Student: What are we designing against, and from what starting point?

Tutor: The target is a bacterial lipoprotein LPP20-like domain-containing protein, and the binder is a small helical protein.

Target sequence: MISIINKDKKMKSLLLISTSLALIFSGCSSSKPQANLPKGYPDWYLNPPKSDKFIYGVGQAKKQNPSMAKKVAANRARGEISQAVSAKVSTMIKDFMQESGIGENAQALEFNEAVTKTVSSNVLNGSTISKIEQSKDGTIFVLIEMSTEEMKKEAVKAAQNNEALFNEFKARQGFSELEDAINNM
Starting binder: SNSDSDEKATEKIVAAMDELIEIFKKNGGKVTKKDLAEVYKKYNPKMNEKQRFVLLFLLMPTYAELKKQ

This is the structural model for those sequences.
């Protein structure tokens, strides 16, 4: 066992060893789907696909009516995408403020809420069911996907429609200074 | 002369974000502030001030996210 793992140093063996070293190697046989999966869960529910073309969300529901279960599961999956997108958009706005030299303030927080709300709302309209399964106990599991290209388009549109943020930066002359800095790099 | 329509600007802004990502991939998982500036300069022609603001608003967080990786 490697006893030297140094978190504080840029340790190249961190990238070679830490990649799920113990977990993968202890369970990397072609083992049956066993203790690593909860009973009745699809593999993709706990380990959603990773893609640079789609954002995914999962949801489950158990209802007496299968159509209602599907609807509820899909709505829960869309809620998960919406929360993930909201967190990412909020981080993007904070990064923009930091890189542009604008500190946190009430207008930045208000802009964050407005853009995040718009993008999150559009996830509900731009997502589709990618996978659906039903377990033996009647639970419906749903995987929802949304195109990252469509998400980017919606983020651009949300920013284009936010006149208050643009007008605030003009009033502070922050955009002119930022643009000059970028053009001189 | 005439600036791009908002639809045209949207297409260009998405393309700019994608180009920055492609630079990151081609350079072995690295992106620099010079790369950001070059992409900004490439895509801003014919954009009005608001469209250029939106271009930077989307590019700078994209750069920051790629830099974290």
């Amino acid at each position: 066992m490697i006893s030297i793992i140094n978190k504080d140093k840029k340790m190249k063996s961190l990238l070679l060893i830490s990649t799920s070293l113990a977990l993968i190697f202890s369970g990397c046989s072609s083992s049956k789907p066993q203790a690593n999966l909860p009973k009745g869960y699809p593999d993709w529910y706990l380990n959603p696909p990773k893609s640079d073309k789609f954002i995914y969300g999962v949801g489950q529901a158990k209802k007496q009516n299968p159509s209602m279960a599907k609807k509820v599961a899909a709505n829960r999956a869309r809620g998960e995408i919406s929360q993930a997108v909201s967190a990412k958009v909020s981080t993007m706005i904070k990064d923009f403020m930091q890189e542009s030299g604008i500190g946190e303030n009430a207008q930045a927080l208000e802009f964050n809420e407005a853009v995040t709300k718009t993008v999150s709302s559009n996830v509900l309209n731009g997502s589709t069911i990618s996978k659906i399964e039903q377990s033996k106990d009647g639970t419906i599991f749903v995987l929802i996907e949304m195109s990252t290209e469509e998400m980017k388009k919606e983020a651009v549109k949300a920013a284009q429609n936010n006149e208050a943020l643009f007008n605030e930066f003009k009033a502070r002359q922050g955009f002119s200074e930022l643009e000059d800095a970028i053009n001189n790099m | 002369s005439n600036s791009d329509s908002d639809e045209k600007a949207t297409e260009k802004i998405v393309a700019a974000m994608d180009e920055l990502i492609e630079i990151f991939k081609k350079n072995g998982g690295k992106v620099t502030k010079k790369d950001l500036a070059e992409v900004y300069k490439k895509y801003n022609p014919k954009m009005n001030e608001k469209q250029r603001f939106v271009l930077l608003f989307l590019l700078m967080p994209t750069y920051a996210e790629l830099k974290k990786q």

Nothing here has been tested at the bench; the structures and every effect on binding are a model's predictions.

Student: Start with a double variant, K25Y plus K50E. On helix 1, K25 forms a salt bridge with the target's D52. On helix 3, K50 pairs with the target's E163, packs on Q160, E163 and F166, and hydrogen-bonds to the backbone of Q160. Does K25Y with K50E sacrifice binding strength?

Tutor: Yes, a large loss of strength is predicted, so the starting design stays the running best. Neither new side chain is placed with confidence. A likely factor is charge: E50 would bring a negative group towards the target's negative E163. The two replacements came together, though, so the blame can't be divided.

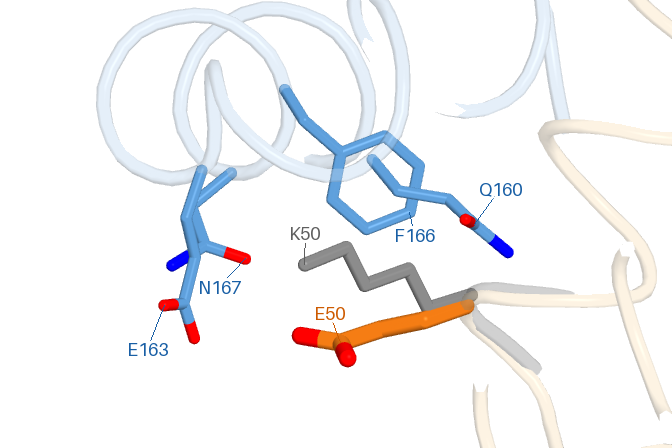
Close-up of K50E, with the old side chain in gray, the new one in orange and the target's Q160, E163, F166 and N167 in blue. Throughout, dashed lines are the polar contacts of just the one model drawn; the text counts only contacts that most of the models share.

Student: Now K50Y alone, which also gives up the salt bridge with E163. How's predicted binding affected by K50Y?

Tutor: It isn't, really; the variant is predicted to be about level with the running best, and it isn't carried forward. Y50 packs on the target's Q160, N162, E163 and F166, and its side chain hydrogen-bonds to the backbone of A159, Q160, N162 and E163. Those contacts probably make up for the lost charge pair. Tyrosine is neutral, so it also avoids repelling E163.

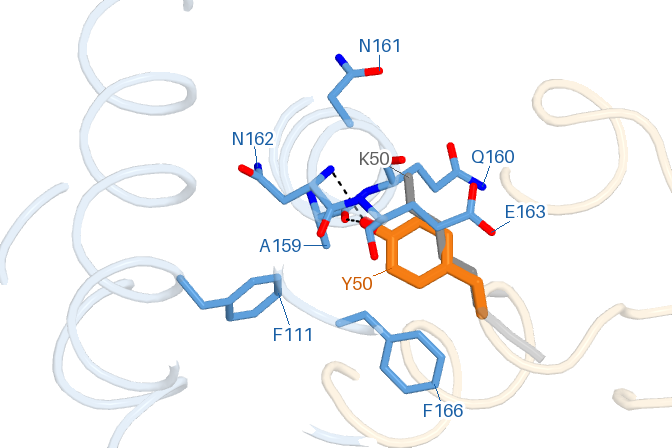
Close-up of K50Y, with the old binder laid onto the new pose and the target's F111, A159, Q160, N161, N162, E163 and F166 drawn.

Student: Next is L56R on helix 3. L56 packs on the target's F175, L178 and I182. Could L56R weaken the interaction with the target?

Tutor: Yes, it likely weakens it: the prediction is plainly worse, and L56 stays. R56 keeps only L178. Nearby, the binder's K41 loses its contacts with N183, and R52 no longer packs on E179. The probable reason is polarity, since a charged side chain suits a greasy patch poorly.

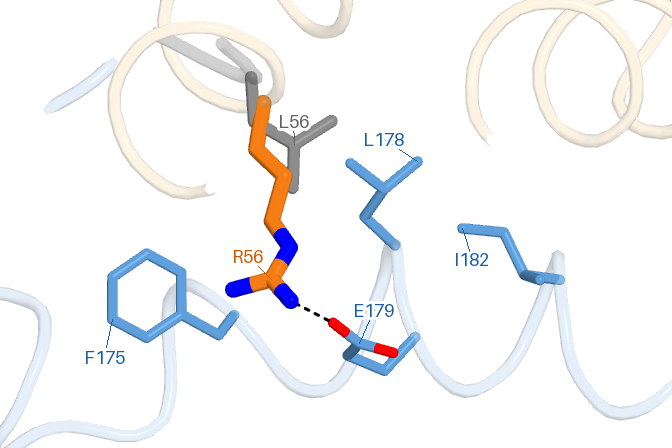
Close-up of L56R, with the target's F175, L178, E179 and I182 drawn.

Student: F57, also on helix 3, packs on the target's I93, F96, F111, A159 and L165. Does F57E sacrifice binding strength?

Tutor: Yes, much of the strength is predicted to be sacrificed, and F57 is kept. The model can't settle on a position for E57. Burying a negative charge among nonpolar side chains is costly, which probably explains the drop.

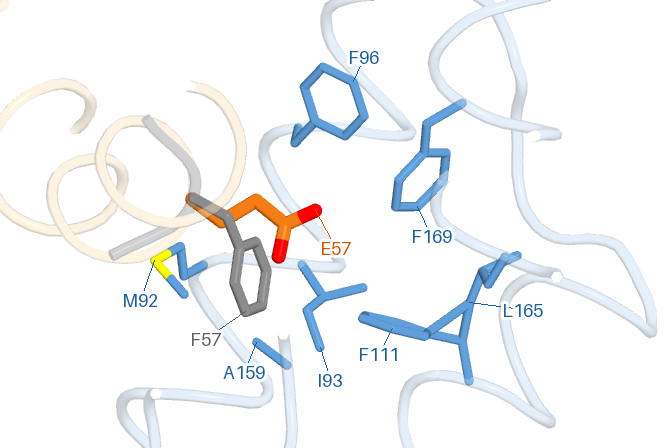
Close-up of F57E, with the target's M92, I93, F96, F111, A159, L165 and F169 drawn.

Student: Then a pair, Y40F and P61I. On helix 2, Y40 hydrogen-bonds to the target's E179 and packs on E179 and I182. On helix 3, P61 packs on M92 and F96. How's predicted binding affected by Y40F with P61I?

Tutor: Negatively; the variant is predicted to be worse, and neither replacement is kept. F40 still packs on E179 and I182 but has no hydroxyl, so its hydrogen bond is gone. I61 keeps M92 and trades F96 for V89. The lost hydrogen bond may matter, but the pair doesn't show which replacement does the harm.

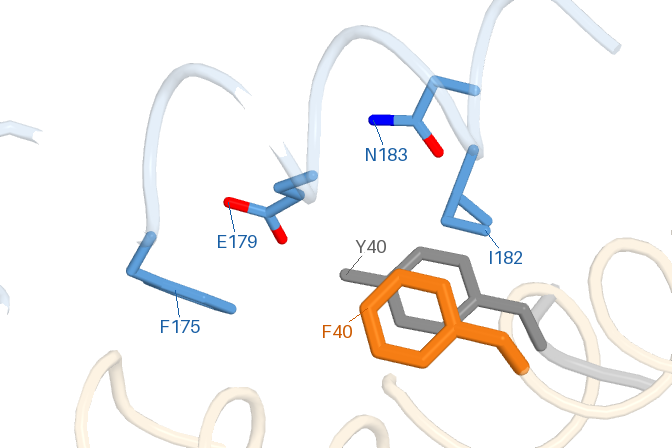
Close-up of Y40F, with the target's F175, E179, I182 and N183 drawn.

Student: Back to position 57, this time with a polar but uncharged side chain. Could F57Q weaken the interaction with the target?

Tutor: Yes, it likely weakens it, though the predicted loss is smaller than with glutamate. F57 remains in the running best. Q57 has no reliable placement either. Polarity alone seems to be unwelcome in this greasy pocket, and a full charge worse still.

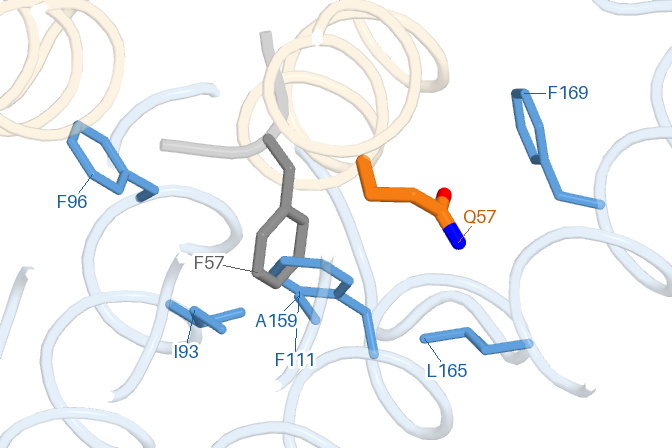
Close-up of F57Q, with the target's I93, F96, F111, A159, L165 and F169 drawn.

Student: Another helix 3 pair: R52Y and L58I. R52 packs on the target's E179 and forms a salt bridge with it, while L58 packs on V156. Does R52Y with L58I sacrifice binding strength?

Tutor: Yes, a great deal of strength is predicted to be lost, so both old residues stay. Neither Y52 nor I58 is positioned with confidence. Y52 has no positive charge to offer E179, a plausible cause, but this variant can't separate that from the change at 58.

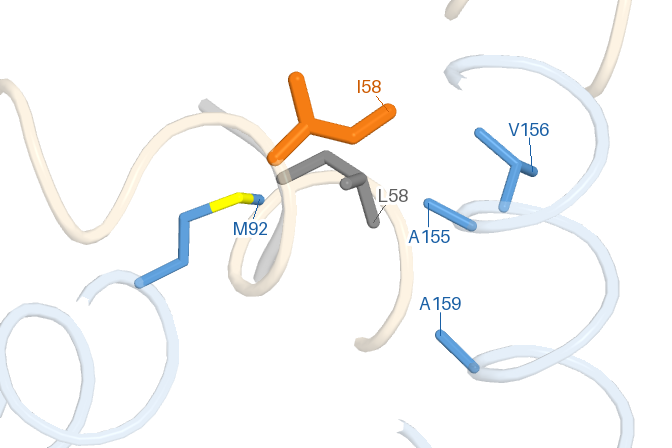
Close-up of L58I, with the variant laid onto the earlier design's pose and the target's M92, A155, V156 and A159 drawn.

Student: Then take position 52 by itself. How's predicted binding affected by R52H?

Tutor: Negatively, and by a large margin, so R52 stays. H52 isn't confidently placed. Histidine is shorter than arginine and mostly uncharged at neutral pH, so the salt bridge with E179 is probably lost or much weaker. With no second replacement involved, this points to R52 itself as important.

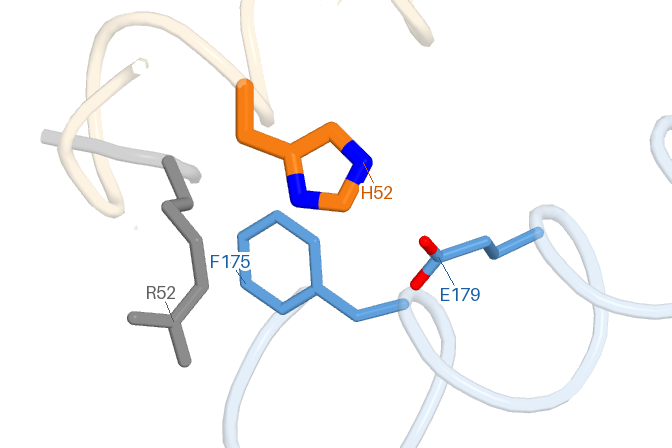
Close-up of R52H, with the target's F175 and E179 drawn.

Student: Now position 58 by itself, going larger. L58 touches only the target's V156. Could L58F weaken the interaction with the target?

Tutor: Unlikely; it should strengthen it, by a large margin. L58F is carried forward, and the variant becomes the running best. F58 packs on M92, A155, V156 and A159. The bigger, aromatic side chain probably covers more of this nonpolar surface.

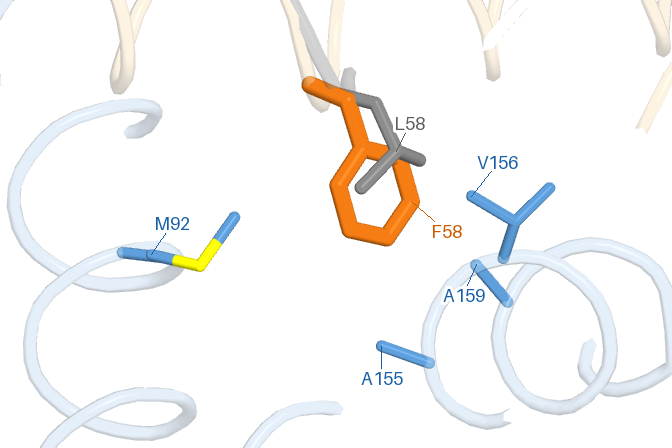
Close-up of L58F, with the target's M92, A155, V156 and A159 drawn.

Student: With F58 in place, consider V14F and K33N. V14 on helix 1 packs on the target's K152 and K153; K33 on helix 2 packs on M185. Does V14F with K33N sacrifice binding strength?

Tutor: Yes, a large loss is predicted, and neither replacement is kept. F14 holds on to K152 but not K153, N33 still packs on M185, and the binder's M17 loses K152. Those shifts look too small to explain so large a drop, and the pair leaves its source open.

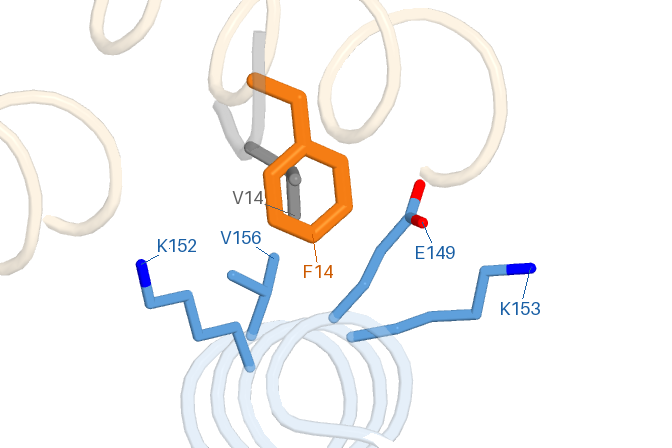
Close-up of V14F, with the target's E149, K152, K153 and V156 drawn.

Student: I13L and V54L look gentle. I13 on helix 1 packs on the target's V156, and V54 on helix 3 packs on A159 and Q160. How's predicted binding affected by I13L with V54L?

Tutor: Negatively, and strongly, so both old residues remain. Yet L13 still packs on V156, and L54 on A159 and Q160. The contacts don't explain the result. All it shows is that similar greasy side chains aren't automatically interchangeable.

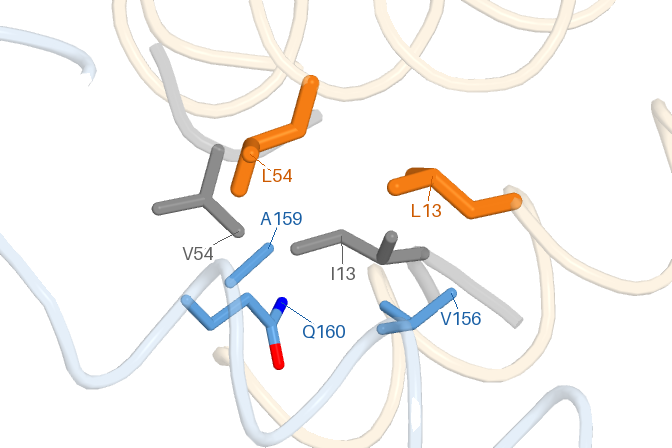
Close-up of V54L and I13L, with the target's V156, A159 and Q160 drawn.

Student: T10G and V54P next. T10 on helix 1 packs on the target's K153 and V156 and hydrogen-bonds to Q160; V54 packs on A159 and Q160. Could T10G with V54P weaken the interaction with the target?

Tutor: Yes, it likely weakens it severely, and the running best is unchanged. Neither G10 nor P54 is placed with confidence. Glycine has no side chain to replace threonine's contacts, and proline tends to disrupt helices. Either could contribute; the pair can't say how much.

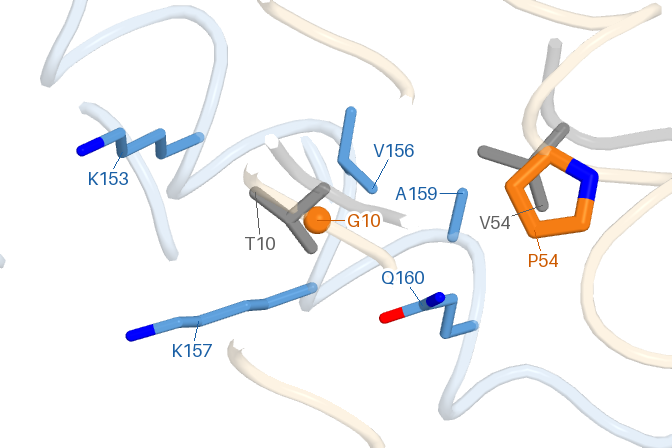
Close-up of T10G and V54P, with the target's K153, V156, K157, A159 and Q160 drawn.

Student: What about F58M with P61M? F58 packs on the target's M92, A155, V156 and A159, and P61 on M92, D95 and F96. Does this pair sacrifice binding strength?

Tutor: Yes, much of it is predicted to go, so F58 and P61 stay. The binder shifts on the target. M58 keeps only A155 and V156, M61 finds no lasting contact, and the binder's F53 and F57 both lose F96. Losing the broad aromatic surface at 58 may contribute, but P61M changed too.

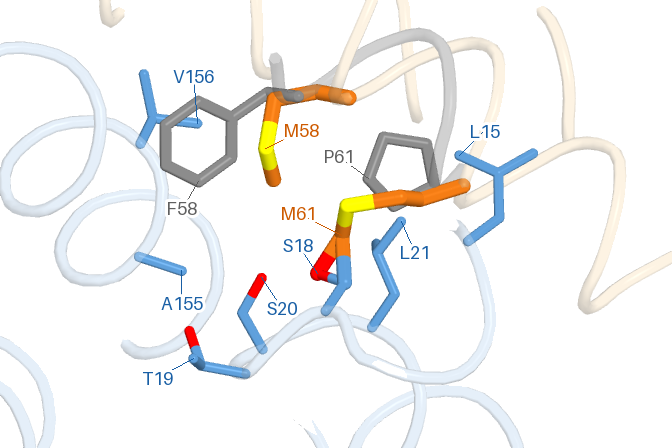
Close-up of F58M and P61M, with the target's L15, S18, T19, S20, L21, A155 and V156 drawn.

Student: Now two alanines grow: A37L on helix 2 and A64Y on helix 3. A37 packs on the target's I182 and M185, A64 on D95 and E99. How's predicted binding affected by A37L with A64Y?

Tutor: Negatively; the pair is predicted to be worse and is dropped. L37 keeps I182 but loses M185. Y64 packs on E99 and gains a hydrogen bond to it, but loses D95. Extra size may fit poorly at one or both sites, though the pair can't tell us which.

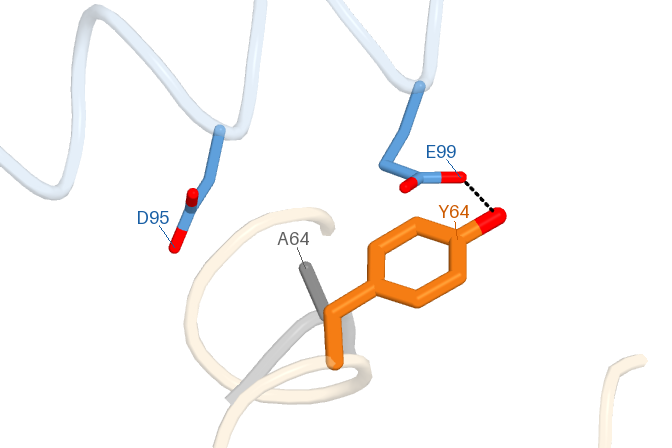
Close-up of A64Y, with the target's D95 and E99 drawn.

Student: Beside A37 sits L36, which makes little more than passing contact with the target's I182. Could L36Y weaken the interaction with the target?

Tutor: Unlikely; it should stay similar, and L36 is retained. Y36 does pack on I182, but the binder's A37 stops doing so. One contact seems to replace the other, which would fit the flat result.

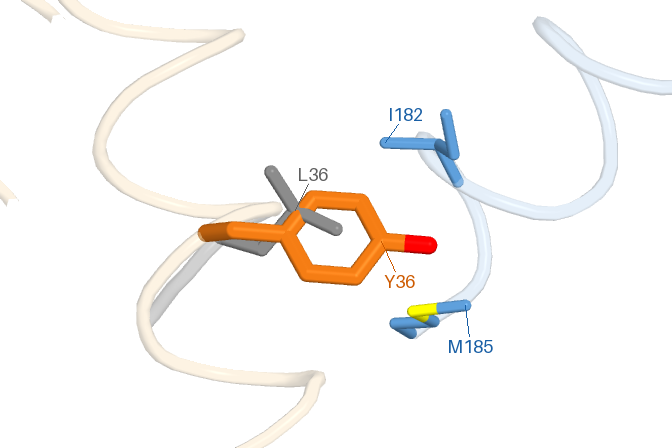
Close-up of L36Y, with the target's I182 and M185 drawn.

Student: Next, D6N and F57M. On helix 1, D6 packs on the target's Q160, and its backbone hydrogen-bonds to the same residue. F57 now packs on I93, F96, F111 and L165. Does D6N with F57M sacrifice binding strength?

Tutor: No, strength is predicted to improve, and both replacements are carried forward into a new running best. N6 keeps both contacts with Q160. M57 holds F96 and F111 but gives up I93 and L165, and the binder's K68 loses its salt bridge with D95. The contact changes don't explain the gain, nor does the pair show which replacement brings it. Still, methionine is nonpolar, which may be why it is tolerated where glutamate and glutamine weren't.

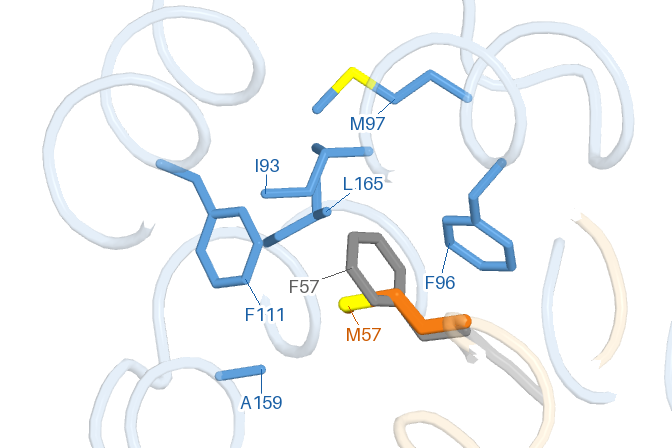
Close-up of F57M, with the target's I93, F96, M97, F111, A159 and L165 drawn.

Student: And D18N with K67L? On helix 1, D18 forms a salt bridge with the target's K152 but sits near the like-charged E149. K67, on helix 3, has no lasting contact. How's predicted binding affected?

Tutor: It isn't, really; the prediction is about level, so neither replacement is adopted. N18 hydrogen-bonds to both E149 and K152, and L67 still has no lasting contact. Losing the salt bridge may be offset by easing the repulsion from E149.

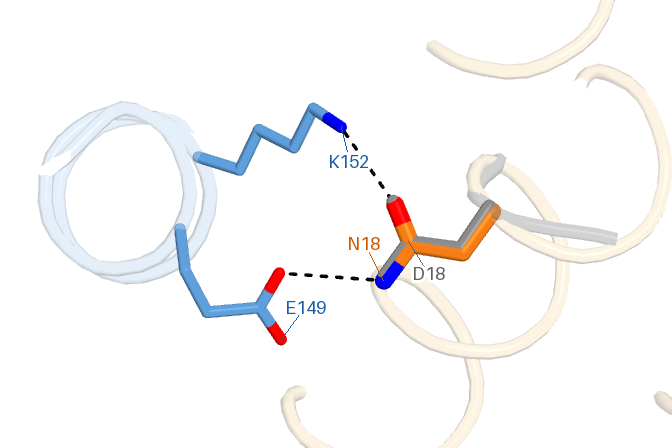
Close-up of D18N, with the target's E149 and K152 drawn.

Student: So which design is the overall best?

Tutor: The one carrying L58F, D6N and F57M, predicted to bind far better than the starting design.

Final binder: SNSDSNEKATEKIVAAMDELIEIFKKNGGKVTKKDLAEVYKKYNPKMNEKQRFVLLMFLMPTYAELKKQ

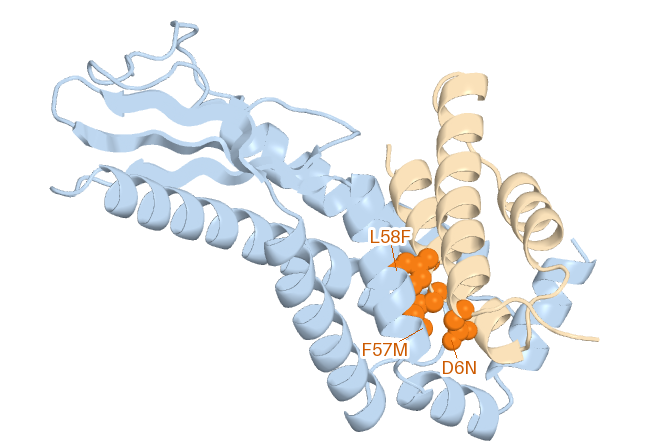
The whole final complex, with the target in pale blue, the binder in pale orange and the side chains that differ from the start as orange spheres.

Student: What, then, does this target want from a binder?

Tutor: The predictions favor helix 3 as the core of the interface. Position 58 favors a large aromatic: phenylalanine, tested alone, greatly outdoes leucine over the target's M92, A155, V156 and A159. Position 57 needs a nonpolar side chain against F96 and F111; avoid glutamate and glutamine there. Position 56 should stay greasy to meet F175, L178 and I182, not become arginine.

Charge matters at the edges. Keep arginine at 52, facing E179, since histidine alone is costly. At 50, lysine or tyrosine serves; glutamate looks risky beside E163, although it was tried only alongside K25Y.

Other advice is more tentative, because the replacements came in pairs. Keeping T10, I13, V14 and V54 is the cautious choice, as is keeping Y40, P61 and the small alanines at 37 and 64. Positions 18 and 36 look more forgiving: asparagine and tyrosine, respectively, leave predicted binding about level. Finally, don't judge a replacement by its contacts alone, since some large predicted losses barely change them.